Client: The target is a DUF3052 domain-containing protein from a Caldilineaceae bacterium, possibly one domain of it. The binder is a 91-residue minibinder made of four helices. How does the starting design sit?
Target: MASLFAKLQYKNQETILLLNAPAEFQPYLTEIVEQAHIDNAPDGDKRYDFAIVFVKSGAEVAASSALASTHMNDDAVLWFAYPKKSSQKYQTDINRDHGWQPLGDLGYEPVRQVAIDADWSALRFRTASHIKSMTRGFAMSEEGKRRTKKS
Starting binder: SLRRRALRQLRRLRRYLIRRLRREGKLTRESRARVERAVDRAMRAVRRRRGLTAEQAYQELEAVAAEVQEQLGILGSDIDNYAESLGRRLQ

Folding the sequences together gives this model.
Amino acid sequence: MASLFAKLQYKNQETILLLNAPAEFQPYLTEIVEQAHIDNAPDGDKRYDFAIVFVKSGAEVAASSALASTHMNDDAVLWFAYPKKSSQKYQTDINRDHGWQPLGDLGYEPVRQVAIDADWSALRFRTASHIKSMTRGFAMSEEGKRRTKKS
Amino acid sequence: SLRRRALRQLRRLRRYLIRRLRREGKLTRESRARVERAVDRAMRAVRRRRGLTAEQAYQELEAVAAEVQEQLGILGSDIDNYAESLGRRLQ
């Protein structure tokens, strides 16, 4: 049975950027702490191959995406975690389909969704240039929009 | 046999993905063809694998789920959860 980090496509990256994680996420980190260093903020000019960014609002998406995007290596595994609609702990103005335009403006497209637990879902983002084939009716990045428009 | 069961689970995943596209109003000739290609590739891998293991068959189900989400932008933990549930039937 796949563990959480296997579902998040963790592949033994040595350093993980973990932004705004709630306290309830800490136990999951035991799966990888012997393999990876976990940074709770970008370390100088350091770039990451794996990041998880927790957000609860469109404003947090905008701020965190700007910060995270300047610290990602090419085609890094980038997750944004957000509260589920069914969560009894958190309220949010974002969902799977809404609130992500700041990432679109940075060239990203959502490519996968995973449930973390009862309160949190996560979306993986890749830059459109790394998506080999796009058959979508809608895209949020400039490159994605060009590739999904048909005459 | 394991191979026959794996092929059956891949056909179930295909039906699930097609229904999912239809429910979201995203079923077109092109999107159906993308699902069919991903599943057919996985089925060929299962048919040709000498000494097929349950883990290898599960990996094919997972690969289809990932490929479809990336290519078609149909996102949801339900897709990965369903693929996982089909994989559990192989173990």

Consultant: Everything here, structures and rankings alike, is computed by a prediction model, and no experiment has checked it. In the model, helix 3 and the loop after it do most of the work. The binder's E70 pairs with the target's R126 and rests on V111 and I131. Q69 lies on the target's R112 and bonds to the backbone of Q113, while L75, in the loop, covers P110, V111 and R112. Binder residues E62 and D80 both form salt bridges with that same R112. On helix 2, E30 and R34 reach the target's T135 and S133. One awkward spot is the binder's R20, a positive charge close to the target's R96.

Client: Round one is R34E, on helix 2. Would it be considered affinity-maturing?

Consultant: No, predicted affinity stays about flat, so the parent keeps R34. The arginine's hydrogen bond to the target's S133 goes, and E34 rests on K132 instead. The whole pose shifts: E70 trades its salt bridge with the target's R126 for one with R112. The new glutamate suits a lysine neighbor by charge, which may offset what is lost.

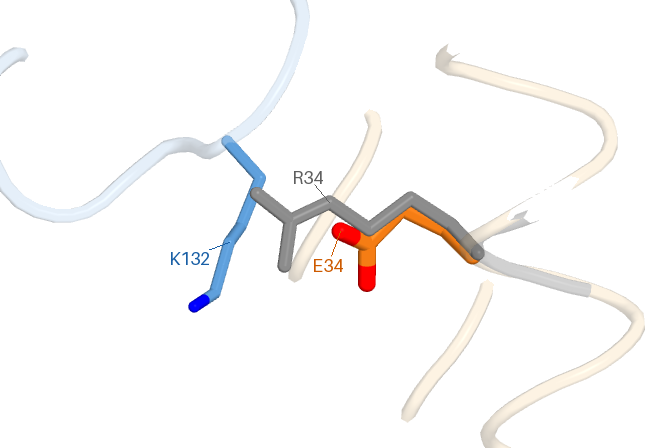
R34E, with the old side chain gray, the new one orange and the target's K132 blue; the old binder is laid onto the new pose. Here and below, any dashes link polar atoms that lie close in one sampled model; a bond that most other predictions lack is treated as absent in the text.

Client: Next, a double swap on helix 3: E70W with L72Y. Which is predicted to bind more tightly, this variant or the parent?

Consultant: The parent, by a wide margin. There, E70 makes the salt bridge to the target's R126 and L72 rests on T135. With both swapped, the model finds no placement it trusts, so there are no new contacts to read. Tryptophan can't supply E70's negative charge, a likely cost, but the round doesn't separate the two swaps.

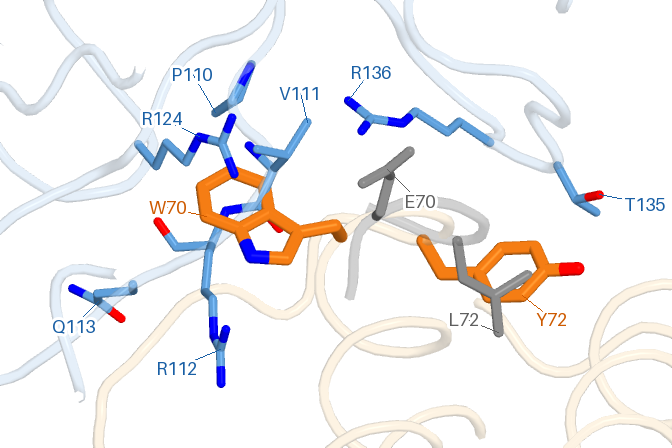
E70W and L72Y, laid onto the earlier design's pose, near target residues V111, R112, Q113, T135 and R136.

Client: Then E70V alone. How should it be ranked against the parent?

Consultant: Far below it, by prediction. Valine is greasy enough for the target's V111 and I131, but it has no charge to offer R126. The model again loses confidence in the pose. Because this is a single swap, the drop belongs to position 70, and the missing charge is the likeliest reason.

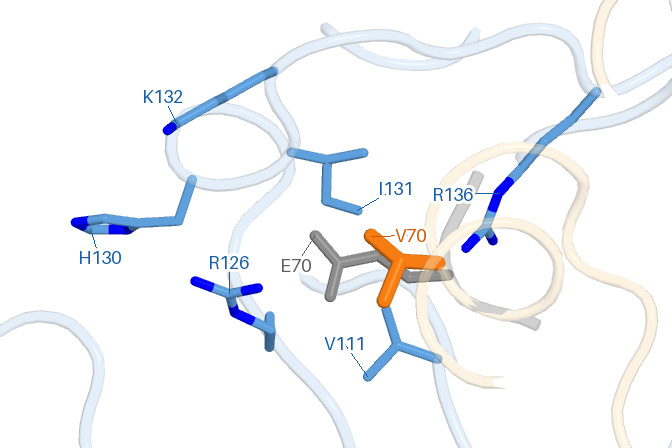
E70V, near target residues V111, R126, I131 and R136.

Client: Imagine a version that differs from the parent only by S77E and G87A, both on helix 4. How would its affinity compare?

Consultant: Much higher, the model predicts, and both swaps carry forward into a new parent. S77 only touches the target's V114 and A115. E77 keeps those contacts and adds a salt bridge with K84, a hydrogen bond to S121 and packing on Q113. Residue 87 has no steady target contact before or after. All the new contacts at these two positions are E77's, which suggests it matters most, but no round tests either swap alone.

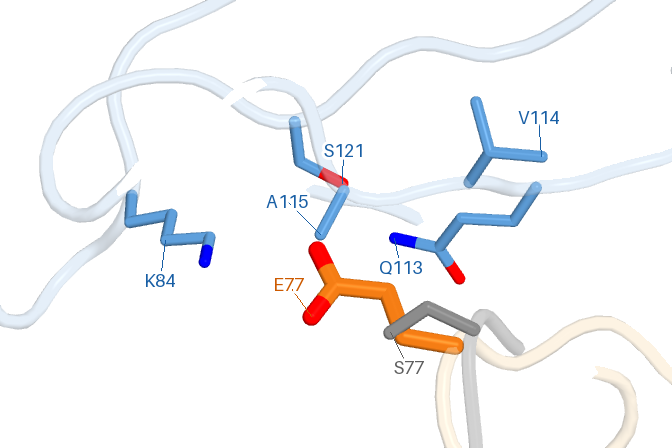
S77E, near target residues K84, Q113, V114, A115 and S121.

Client: I'm worried that E62P on helix 3, with E84N on helix 4, might wreck binding. Should I be?

Consultant: Yes, binding is predicted to worsen, and the parent stands. E62's salt bridge with the target's R112 disappears, and P62 touches nothing steadily. E84 was only grazing the target's M1 and A2, and N84 loses even that. Proline tends to disrupt helices, so it is a plausible culprit, though the pair can't be split.

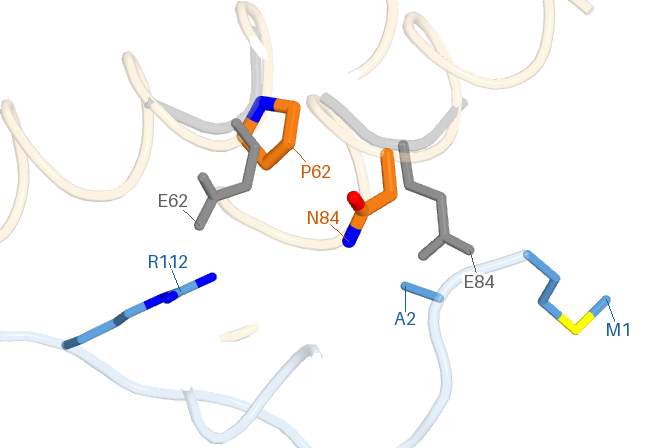
E62P and E84N, near target residues M1, A2 and R112.

Client: True or false: compared with the parent, L75F in the loop changes binding very little.

Consultant: False; predicted binding deteriorates, and L75 stays. The puzzle is that F75 keeps L75's contacts: the backbone bond to the target's R96 and the packing on P110, V111 and R112. Elsewhere, Y58 gains the target's A2 while R34 loses T135. Those changes don't clearly explain the result; the larger ring may simply fit less well.

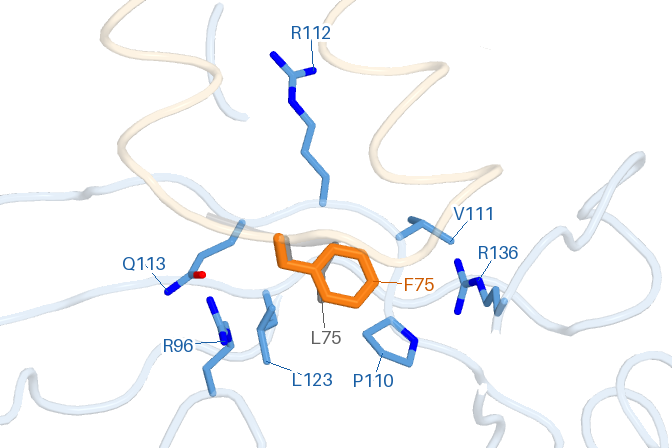
L75F, near target residues R96, P110, V111, R112 and L123.

Client: Does Q69Y, on helix 3, count as an affinity-maturing change?

Consultant: No, it's expected to erode affinity severely, so Q69 remains. Q69 lies on the target's R112 while its side chain bonds to the backbone of Q113. For Y69 the model offers no reliable placement. Tyrosine is polar at its tip but much bulkier, so size is the probable problem.

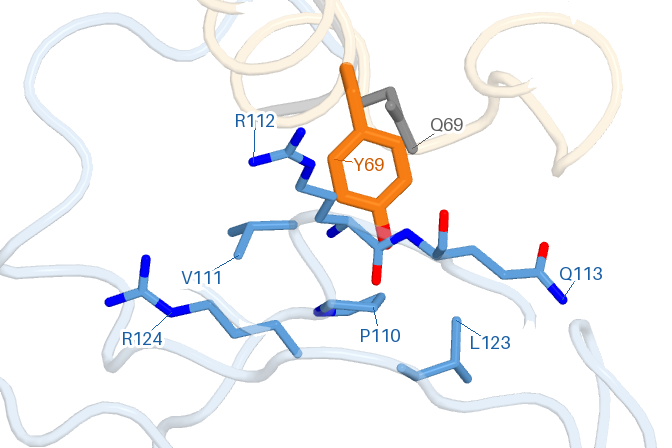
Q69Y, laid onto the earlier design's pose, near target residues V111, R112, Q113 and L123.

Client: Compare the variant carrying A66D and Q71Y, both on helix 3, with the parent. Which is predicted to bind more tightly?

Consultant: The parent, and it isn't close. A66 rests on the target's R112. Q71 packs on S133 and shares a backbone-to-backbone hydrogen bond with T135. The variant yields no dependable pose. An aspartate near R112 sounds favorable by charge, so the contacts don't say which swap does the harm.

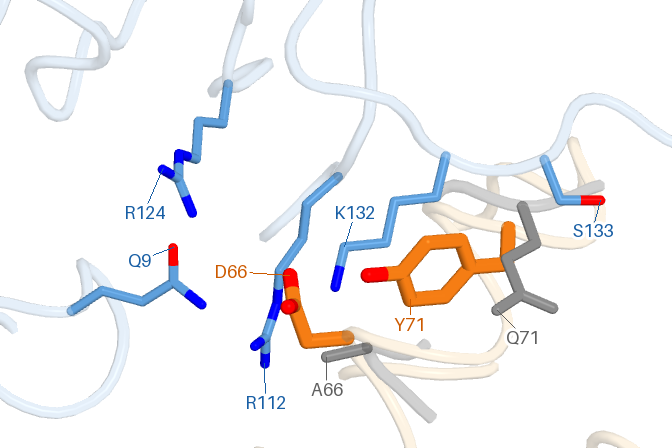
A66D and Q71Y, near target residues R112, K132 and S133.

Client: Back to the loop, with L75Y. Where does it rank?

Consultant: Far below the parent in the predictions, so leucine stays. Y75 actually touches more of the target, adding R96 and L123 to P110, V111 and R112. But its backbone bond to R96 goes, as do the bonds from Q69 and G76 to the target's Q113 and E77's salt bridge with K84. The bulkier ring probably disturbs its neighbors.

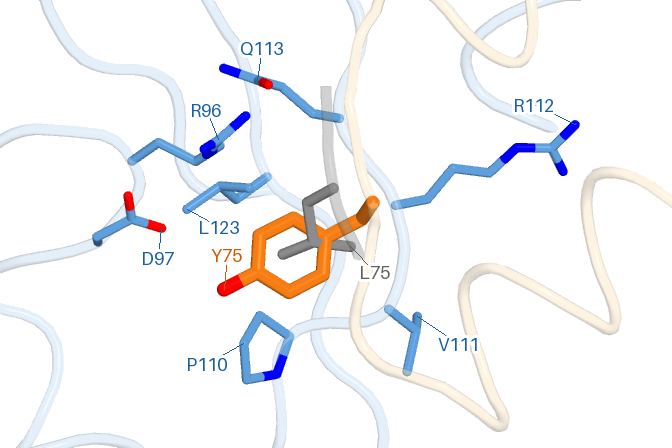
L75Y, near target residues R96, P110, V111, R112, Q113 and L123.

Client: Imagine the parent with only Q69F and E70L changed, side by side on helix 3. What happens to affinity?

Consultant: It's predicted to be much lower, and the parent is unchanged. Q69's bond to the target's Q113 backbone and E70's salt bridge with R126 both depend on polar side chains. Phenylalanine and leucine can't replace either, and the model has no confident pose. The loss can't be divided between them.

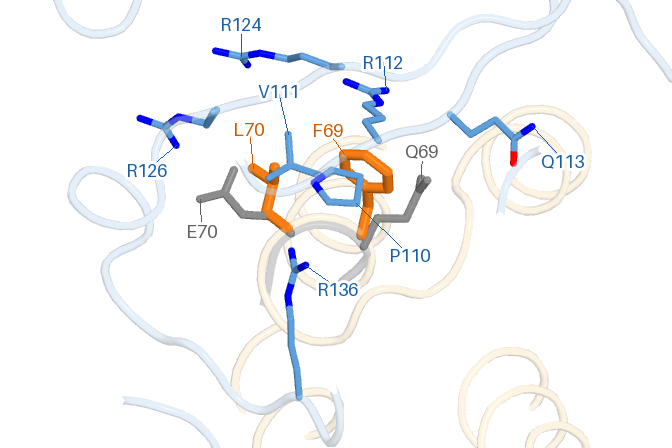
Q69F and E70L, laid onto the earlier design's pose, near target residues V111, R112, Q113 and R126.

Client: I'm worried about D80Y with E84R, both on helix 4. Should I be?

Consultant: Yes, the model expects much weaker binding, and neither swap is kept. D80 holds a salt bridge with the target's R112, which tyrosine can't make. E84 only skims M1 and A2, and arginine reverses its charge. The predicted pose is unreliable, and the blame can't be assigned, though losing D80's charge is a reasonable suspect.

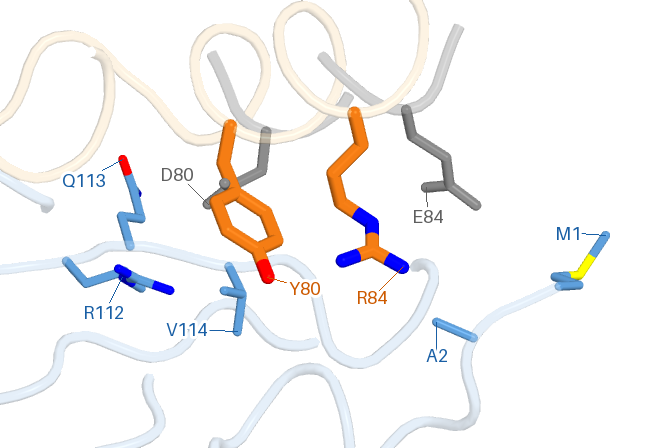
D80Y and E84R, near target residues M1, A2, R112 and V114.

Client: True or false: G73A, a single added methyl in the loop, changes binding very little.

Consultant: False; binding is predicted to deteriorate sharply, and G73 stays. G73 scarcely meets the target's R136, whereas A73 packs against it. The only listed loss is R34's contact with T135, too little to explain the drop. Perhaps the loop needs glycine's small size and flexibility here.

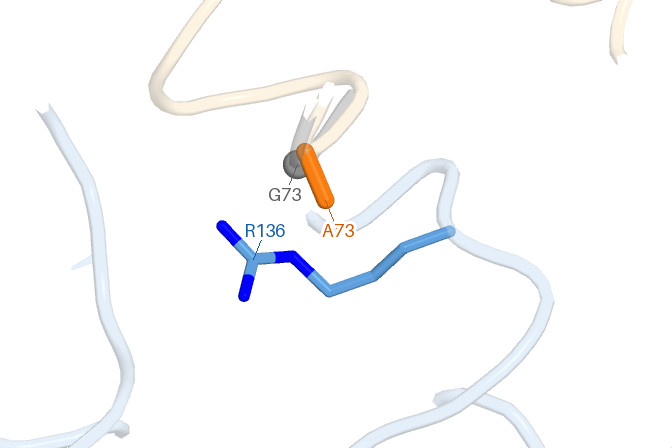
G73A, near the target's R136.

Client: Would Q71M on helix 3, together with E84Q on helix 4, mature affinity?

Consultant: No, the prediction is that it erodes affinity, and the parent holds. M71 keeps the packing on the target's S133 and the backbone bond with T135. Q84 remains marginal, near M1, A2 and K7. The recorded loss is G76's backbone bond to the target's Q113. That may contribute, but neither swap can be singled out.

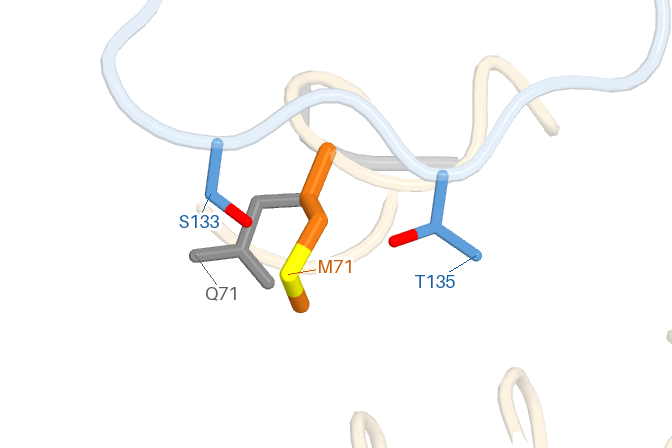
Q71M, near target residues S133 and T135.

Client: Now L75W. Which is predicted to bind more tightly, the variant or the parent?

Consultant: The parent, by a large margin. Leucine covers the target's P110, V111 and R112 compactly. Tryptophan is the largest side chain available, and with it the model can't settle on a pose. Too much bulk is again the likely reason.

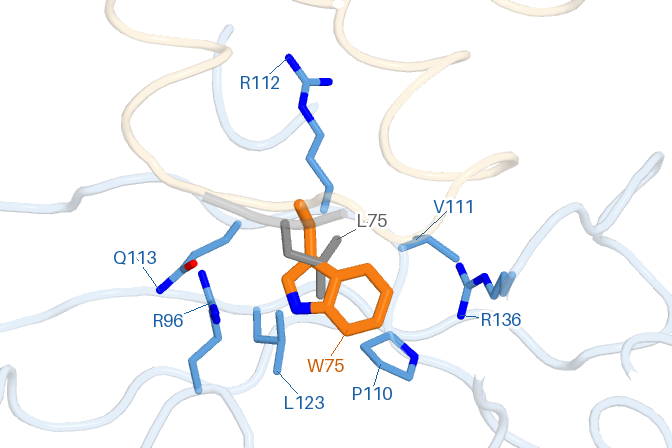
L75W, near target residues R96, P110, V111, R112 and L123.

Client: How should E62P with L72F, both on helix 3, be ranked?

Consultant: Below the parent, by prediction, so neither is adopted. F72 still packs on the target's T135, but P62 only brushes R112 in place of a salt bridge. L75 gains contact with R96, while E30 loses T135. A proline within a helix is again a plausible cost, but L72F came with it.

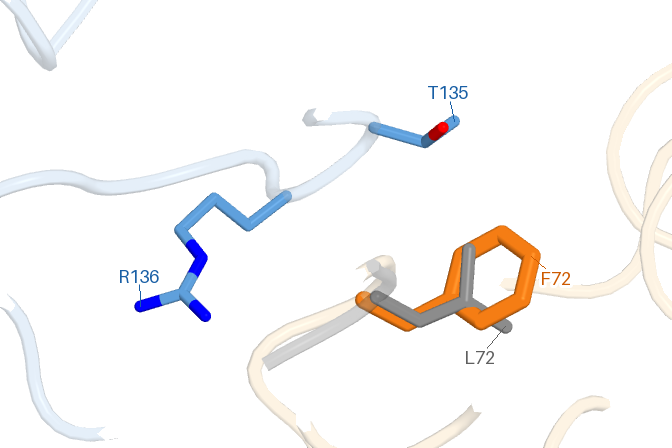
L72F, near target residues T135 and R136.

Client: Imagine the parent with only E62S changed. How would its affinity compare?

Consultant: Higher, according to the model, and S62 joins the parent. The salt bridge with the target's R112 becomes a hydrogen bond. Elsewhere, Y58 now packs on A2, D80 on V114 and E84 on K7. So a full charge at 62 isn't essential; D80 still pairs with R112, and a small polar residue may let the surroundings settle closer.

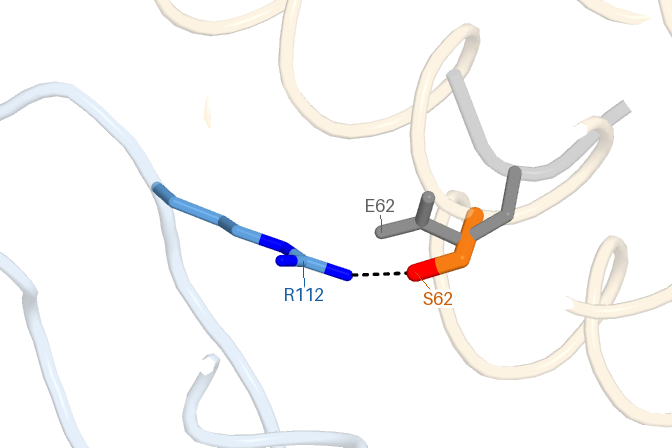
E62S, near the target's R112.

Client: I'm worried about E55H on helix 3 with G73P in the loop. Should I be?

Consultant: Yes, a steep loss is predicted, and the parent stays put. E55 and G73 each make only marginal contact, with the target's M1 and R136 respectively. The variant has no trustworthy pose. Proline is far more rigid than glycine, which may not suit this loop, but E55H changed too.

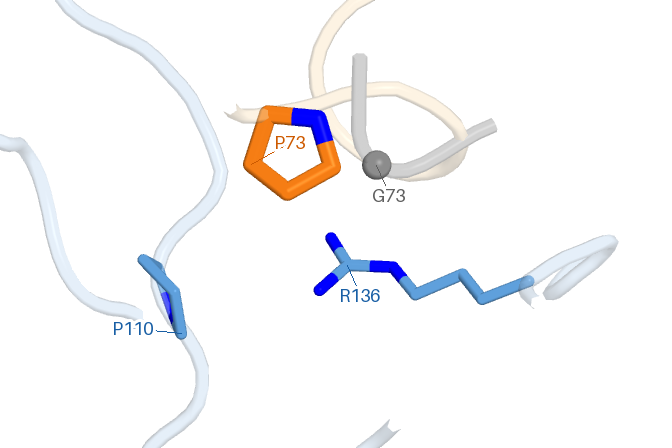
G73P, laid onto the earlier design's pose, near target residues P110 and R136.

Client: True or false: L75F, tried again now that the parent carries S62, changes binding very little.

Consultant: False; predicted binding deteriorates, this time by a lot, and L75 stays. F75 keeps the old contacts and adds the target's L123, and E70 gains a salt bridge with R124. But E30 and R34 both lose T135 over on helix 2. The larger ring may be tipping that side away.

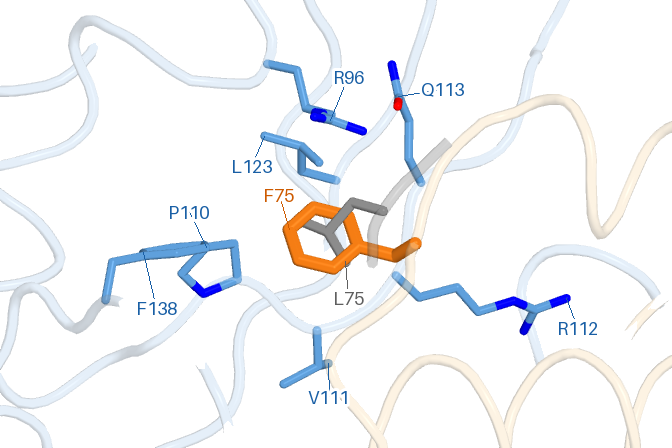
L75F on the parent carrying S62, near target residues R96, P110, V111, R112 and L123.

Client: Which design stands at the end?

Consultant: The parent carrying S77E, G87A and E62S, predicted to bind far better than the starting design.
Final binder: SLRRRALRQLRRLRRYLIRRLRREGKLTRESRARVERAVDRAMRAVRRRRGLTAEQAYQELSAVAAEVQEQLGILGEDIDNYAESLARRLQ

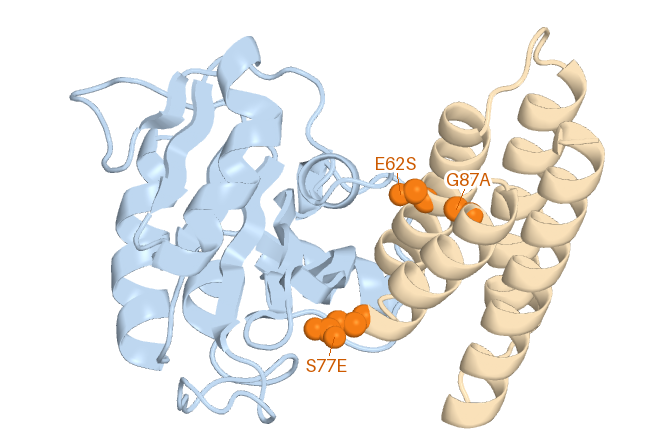
The whole final complex, target pale blue and binder pale orange, with the side chains that differ from the start as orange spheres.

Client: So what does this target want from a binder?

Consultant: The predictions favor negative charge set against the target's basic residues, around a compact greasy contact. E70 answers R126, and losing its charge goes badly in every round, including E70V alone. E77 answers K84 while lying along Q113, V114 and A115, though it arrived with G87A. D80 pairs with R112, and its only replacement was tested alongside another swap.

At 62, a short polar serine does better than glutamate; avoid proline, with the caveat that it never appeared alone. At 69, keep glutamine, which reaches the Q113 backbone; tyrosine alone fails, and phenylalanine fails in a pair. At 75, keep leucine against P110, V111 and R112, since phenylalanine, tyrosine and tryptophan all rank lower even when they touch more of the target.

Keep G73 as well: alanine alone costs a lot, and proline does no better in its pair. Q71 and L72 look best left alone, but their swaps always had partners. Position 34 is more forgiving, as reversing its charge left the prediction about level. The broader lesson is that extra contact at one residue doesn't help if its neighbors lose their hold.